Researcher: The target is ribosomal protein L7Ae from Acidaminococcaceae: MSEKDVAGALGLAQKAGKISSGDLGVKDALSGGKAKLLVIAADASPNTVKELKFLAEKASVPVISCMKRTELGLCIGKAPRAAVAVMDNGFAGLIMKKWNM

The starting nanobody, numbered sequentially along its chain, is: DVQLVESGGGVVQPGGSLRLSCVASGYISSSDALGWYRQAPGKEREKVAHIVSNVFTFYADSAKGRFTISRDESKNTVYLQMNSLRPEDTAAYYCRAKDTFASVSYWGQGTLVTVSS

Here is the predicted structure of the unmutated complex.
């Protein structure tokens, strides 16, 4: 499945300093024009999903649903995360390709 | 619900060009994947190209360098410019809109492209 490939690409992006995570970090990346892709955990709460999709739509940032919160946090070396923002077009394109869009 | 209507298919000689259009009725998010697929007789349907957020494009190997996908959000339309057409490009071409978050797809009815001498 492509989840493992996405997790690997997110890990590389984190090592390159191209990931923003945590509630404020993701929202700032979206509002500030730095986010190029938003990944929302499949088990994120409905309110979190609704809010983040709204912000991503305003920013014209594509959104995918991938991994559970624990897996999403783990692949970037963090505690569980409801969402991560990818701040680089190259990594964003790679992830979307691996997610089989 | 979204309805997709393709147009621009036809009969053309090898080396010719065609431009396919797909007009969407209903809401399409800028983050949705819009794309073109094709199915030749006796073959499985295959992706030709897609575009996300007017920035991220993908082309199948068979399309690279010859086909260009583009989107006009103001017209709710996605285009496929097909140049240097070959007989193996003969197929029904289908427009697809995919909500990448919910993994829901909408398909058009298809438009026929025939490349023959």
């Amino acid at each position: 499945m492509s989840e493992k490939d996405v997790a690997g690409a997110l890990g590389l992006a984190q090592k390159a300093g191209k990931i923003s995570s945590g509630d404020l970090g993701v929202k700032d990346a979206l509002s500030g024009g730095k986010a190029k892709l938003l990944v929302i955990a499949a088990d994120a709460s409905p309110n979190t999903v609704k809010e983040l999709k709204f912000l991503a739509e305003k920013a014209s940032v594509p959104v995918i649903s991938c991994m559970k919160r624990t897996e999403l946090g783990l692949c970037i070396g963090k505690a569980p995360r409801a969402a991560v923002a990818v701040m680089d077009n190259g990594f964003a394109g790679l992830i979307m390709k691996k997610w089989n869009m | 619900d979204v309805q997709l209507v393709e147009s621009g298919g036809g009969v053309v000689q090898p080396g010719g060009s065609l431009r396919l259009s797909c007009v969407a009725s209903g809401y399409i998010s800028s983050s949705d994947a819009l794309g073109w697929y094709r199915q030749a007789p006796g073959k499985e349907r295959e992706k030709v190209a897609h575009i996300v957020s007017n920035v991220f494009t993908f082309y199948a190997d068979s399309a690279k360098g010859r086909f260009t996908i583009s989107r006009d959000e103001s017209k709710n339309t996605v285009y496929l410019q097909m140049n240097s057409l070959r007989p193996e490009d003969t197929a029904a071409y289908y427009c697809r809109a995919k909500d990448t978050f919910a993994s829901v797809s909408y398909w058009g009815q298809g438009t026929l492209v025939t490349v023959s001498s």

All structures and binding effects here are computed, not measured.

What does V55→G in the binder's CDR2 do?

Modeller: It is predicted to destabilize the complex severely. V55 only grazes target N89, yet the mutant has no reliable pose. That contact hardly explains it; glycine may make the loop too flexible.

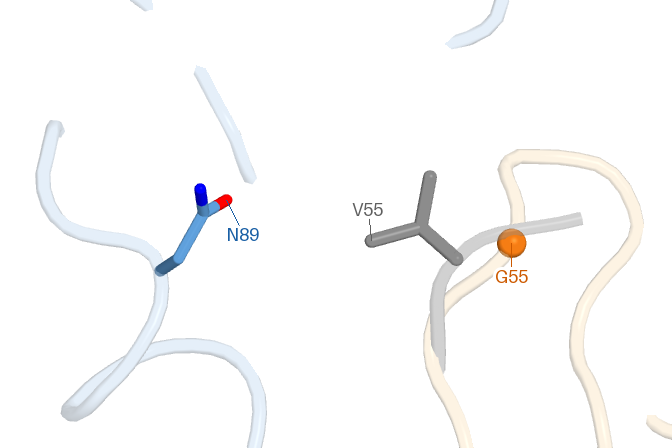
V55→G near target N89, with the old side chain gray, the new one orange and target residues blue. These views use one predicted model apiece and draw its polar contacts as dashes; a bond that most other predictions lack is treated as absent in the text.

Researcher: And F101→L in CDR3?

Modeller: A large predicted loss. Binder F101 rests against target I40, V49, K53, V63 and S65, a largely nonpolar patch. With leucine, no dependable placement emerges, so being hydrophobic is apparently not enough here.

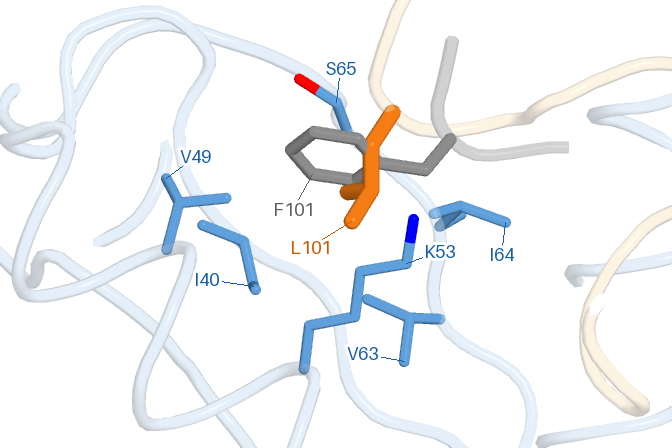
F101→L with target I40, V49, K53 and V63.

Researcher: What about F56→V in CDR2?

Modeller: That mutant is a poorer predicted binder. The F56 ring lies across target P62, N89, A92, G93 and M96. Valine may be too short to cover this surface, though its pose is too uncertain to tell.

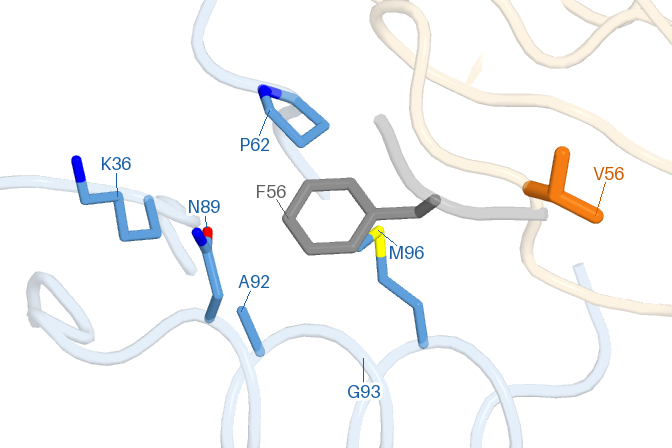
F56→V laid onto the earlier design's pose, with target P62, N89, A92, G93 and M96.

Researcher: How do F56→D and F58→M fare together in CDR2?

Modeller: They are predicted to be harmless, but no improvement. Binder D56 only brushes target N89, while M58 settles against target K97, which F58 hardly reached. The pose shifts: binder K47 and S53 lose hydrogen bonds to the backbone of target M101 and S60, while new ones form to target E57 and N100. These may offset the missing ring. The starting sequence remains the working design.

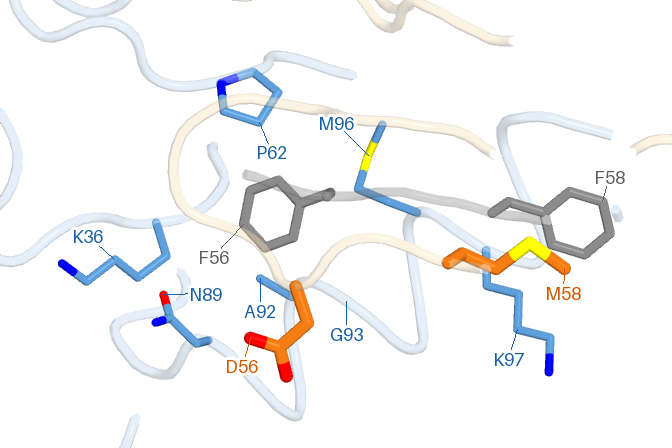
F56→D and F58→M with target N89, M96 and K97.

Researcher: What happens with S31→N in CDR1?

Modeller: It is predicted to be harmful. Serine touches target P62; asparagine also reaches S60 and V61 and hydrogen-bonds to the V61 backbone. Binder Y37 and K98 gain contact with target M101 too, so the contacts don't explain the loss.

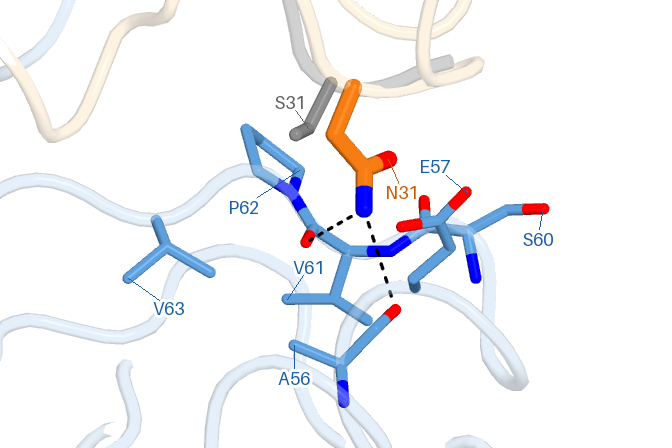
S31→N with target S60, V61 and P62.

Researcher: And T100→Y with F101→S in CDR3?

Modeller: The pair is predicted to destabilize the complex greatly. Binder T100 hydrogen-bonds to the backbone of target V63 and touches target M101, while binder F101 covers the patch around target I40. The mutant cannot be placed reliably. Crowding by tyrosine or lost coverage with serine could each be responsible.

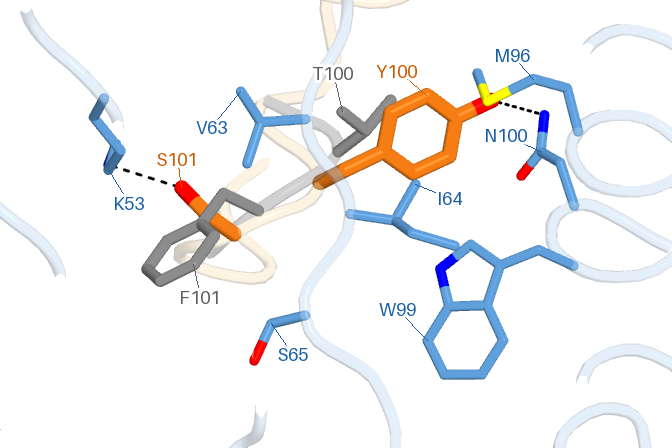
T100→Y and F101→S with target K53, V63, S65 and W99.

Researcher: How about S31→T in CDR1 with S103→K in CDR3?

Modeller: A predicted gain, and this becomes the working design. Binder T31 extends serine's contact with target P62 to S60 and V61. K103 lies against target W99, where serine had no steady contact. Both add nonpolar surface, which may help, but neither can be credited alone.

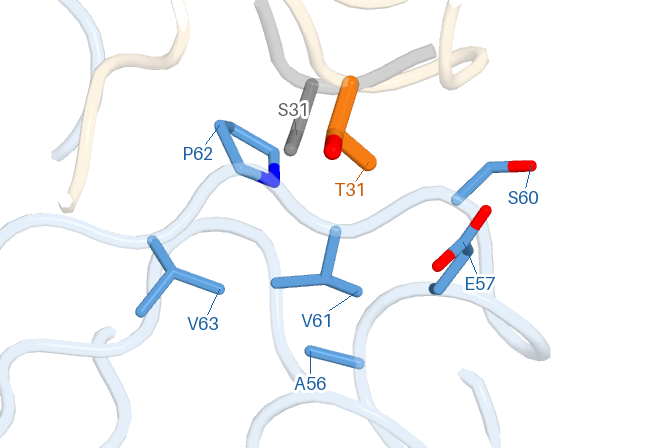
S31→T with target S60, V61 and P62.

Researcher: What does V52→L do in CDR2?

Modeller: It makes a much poorer predicted binder. Valine sits against target P62 and M101, whereas the leucine mutant finds no trustworthy pose. The space probably suits a compact side chain.

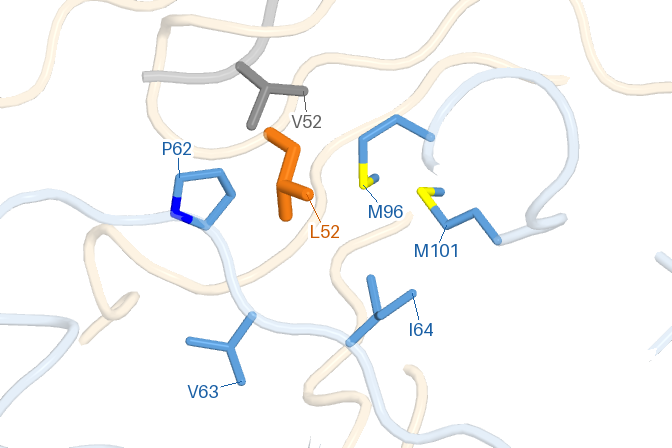
V52→L with target P62 and M101.

Researcher: And A33→T in CDR1?

Modeller: It is predicted to be very harmful. Alanine has no steady contact; threonine touches and hydrogen-bonds to target N100. However, binder H50 loses its hold on target M101, and binder K47 switches its hydrogen bond from the M101 backbone to that of N100. The extra bulk may displace the target's C-terminal tail.

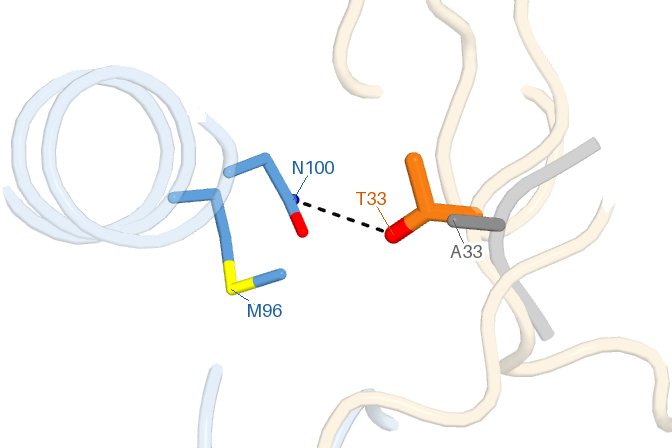
A33→T with target M96 and N100.

Researcher: What comes of Y27→R in CDR1 with H50→T in CDR2?

Modeller: Together they are predicted to stabilize the complex, and both enter the working design. Binder R27 gives up tyrosine's hydrogen bond to target E57. T50 still touches target M101 but lacks histidine's bond to its backbone, and binder K103 leaves target W99. Meanwhile, framework K47 gains hydrogen bonds to the backbone and side chain of target N100. The smaller threonine may let the tail settle, though the mutations aren't separated.

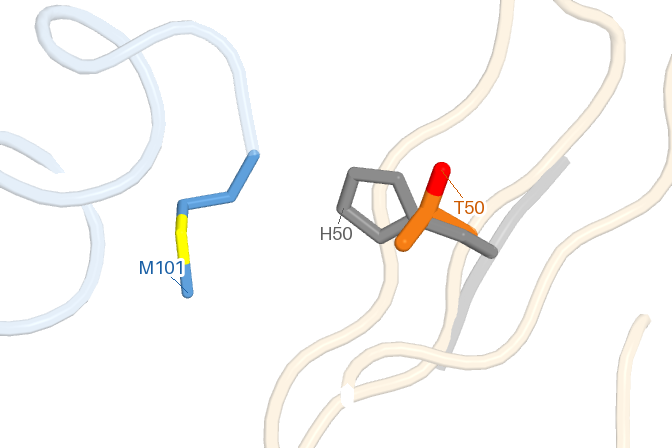
H50→T with target M101.

Researcher: And S30→Y in CDR1?

Modeller: It is predicted to be neutral, so serine stays. Serine skims target E57 and S60, and tyrosine leans on S60. A ring against that small polar residue probably buries little useful surface.

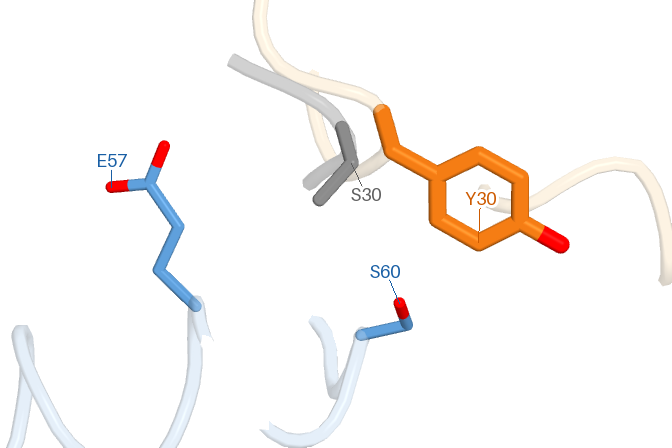
S30→Y with target E57 and S60.

Researcher: What about S30→T with F58→M?

Modeller: The predicted loss is large. Binder T30 skims the same residues as serine. In the working design, F58 covers target G93, M96 and K97; methionine touches K97 and M101 instead. Binder K103 regains target W99, but F56 loses target M96 and K47 its bond to the target N100 backbone. Thinner coverage of the M96 helix may be the cause, though either mutation could contribute.

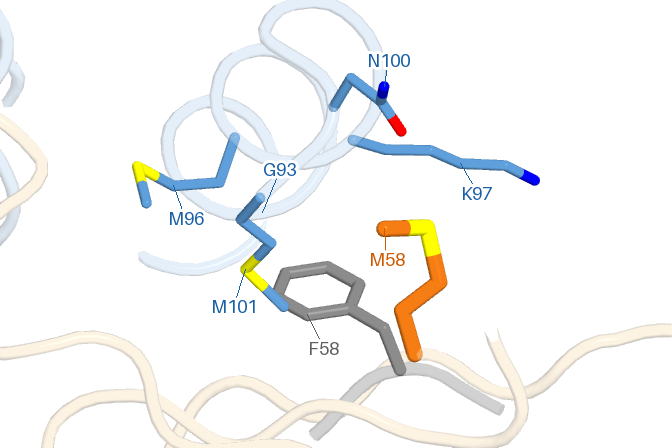
F58→M with target G93, M96, K97 and M101.

Researcher: How do T31→N and F56→R fare?

Modeller: This mutant is a far poorer predicted binder. Binder N31 trades threonine's contacts along target S60 to P62 for glancing ones. R56 hydrogen-bonds to target N89 and keeps M96, but leaves A92 and G93, and binder T100 loses target M101. The new bond seemingly cannot replace close packing, though the blame can't be divided.

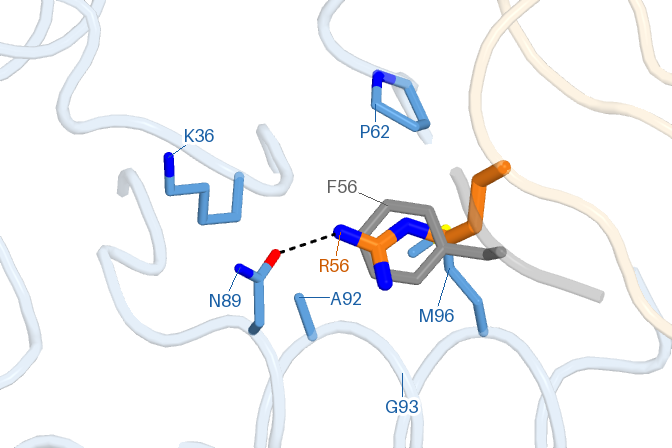
F56→R with target N89, A92, G93 and M96.

Researcher: And F101→I in CDR3?

Modeller: It is predicted to be helpful and joins the working design. Phenylalanine touches target I40, V49, K53 and S65; isoleucine contacts I40 and V63. CDR1 also adjusts: binder S30 meets target S60 and hydrogen-bonds to the E57 backbone, while T31 moves from the target's S60–P62 loop to A56. Isoleucine branches closer to the backbone than leucine and may fit these strand residues better, although leucine was assessed in the starting design.

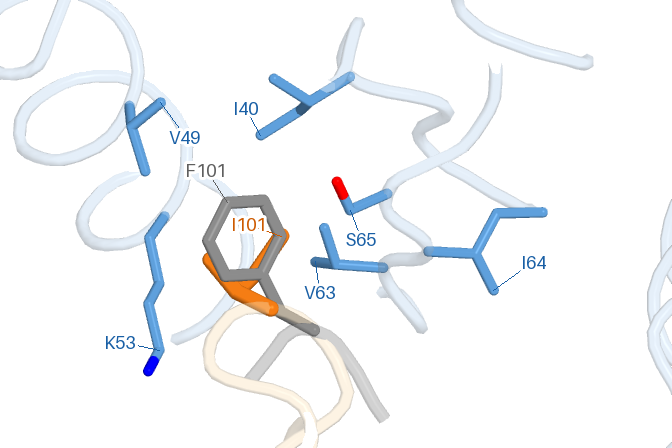
F101→I with target I40, V49, K53, V63 and S65.

Researcher: What do F56→W and F58→W do?

Modeller: They are predicted to destabilize the complex substantially. Binder W56 keeps phenylalanine's partners, but W58 leaves target G93, M96 and K97 for M101. Binder V52 and I101 gain contacts, while S30 loses target S60 and T100 loses target M101. The larger rings may not fit together along the helix.

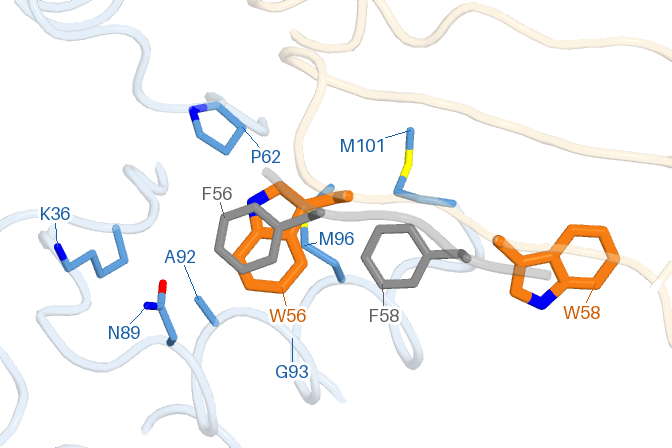
F56→W and F58→W with target P62, G93, M96 and M101.

Researcher: And K98→F in CDR3?

Modeller: A better predicted binder, so the mutation is kept. Lysine has no steady contact, whereas phenylalanine meets target W99, as binder T100 now does too. Burying the tryptophan against another aromatic ring plausibly outweighs the loss of a hydrogen bond that binder T50 had by then formed to the target M101 backbone.

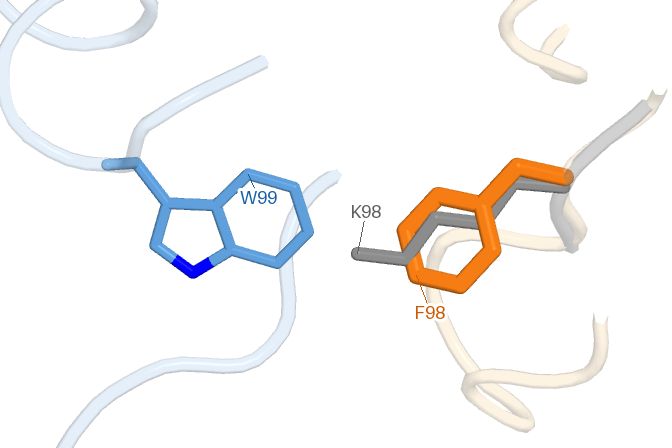
K98→F with target W99.

Researcher: Which design is best overall?

Modeller: That last mutant, carrying Y27→R, S31→T, H50→T, K98→F, F101→I and S103→K. It is a far better predicted binder than the start, with a confidently modelled interface: DVQLVESGGGVVQPGGSLRLSCVASGRISSTDALGWYRQAPGKEREKVATIVSNVFTFYADSAKGRFTISRDESKNTVYLQMNSLRPEDTAAYYCRAFDTIAKVSYWGQGTLVTVSS

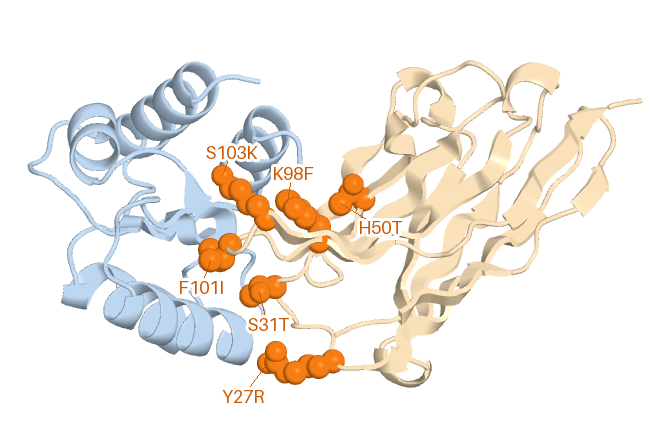
The final complex, with the target pale blue, the binder pale orange and side chains that differ from the start as orange spheres.

Researcher: What does this target want from a binder?

Modeller: The predictions favor nonpolar side chains of the right shape: isoleucine at binder 101 against target I40 and V63, phenylalanine at 98 against target W99, and compact valine at 52 against target P62 and M101. Phenylalanines at binder 56 and 58 cover the target helix from N89 to K97, although aspartate with methionine was tolerated in a shifted pose.

Polar contacts surround these. Binder S29 and S30 hydrogen-bond to target E57, S53 and T100 to the backbone of target S60 and V63, and K47 to the target's tail, while binder D99 forms a salt bridge with target K53. Threonines at binder 31 and 50 are favored, though each arrived with another mutation.

In the binder, the predictions argue against glycine at 55, leucine at 52 or 101, threonine at 33, asparagine at 31, valine at 56 and paired tryptophans at 56 and 58. An added hydrogen bond is no assurance of a predicted gain, especially when existing packing is lost.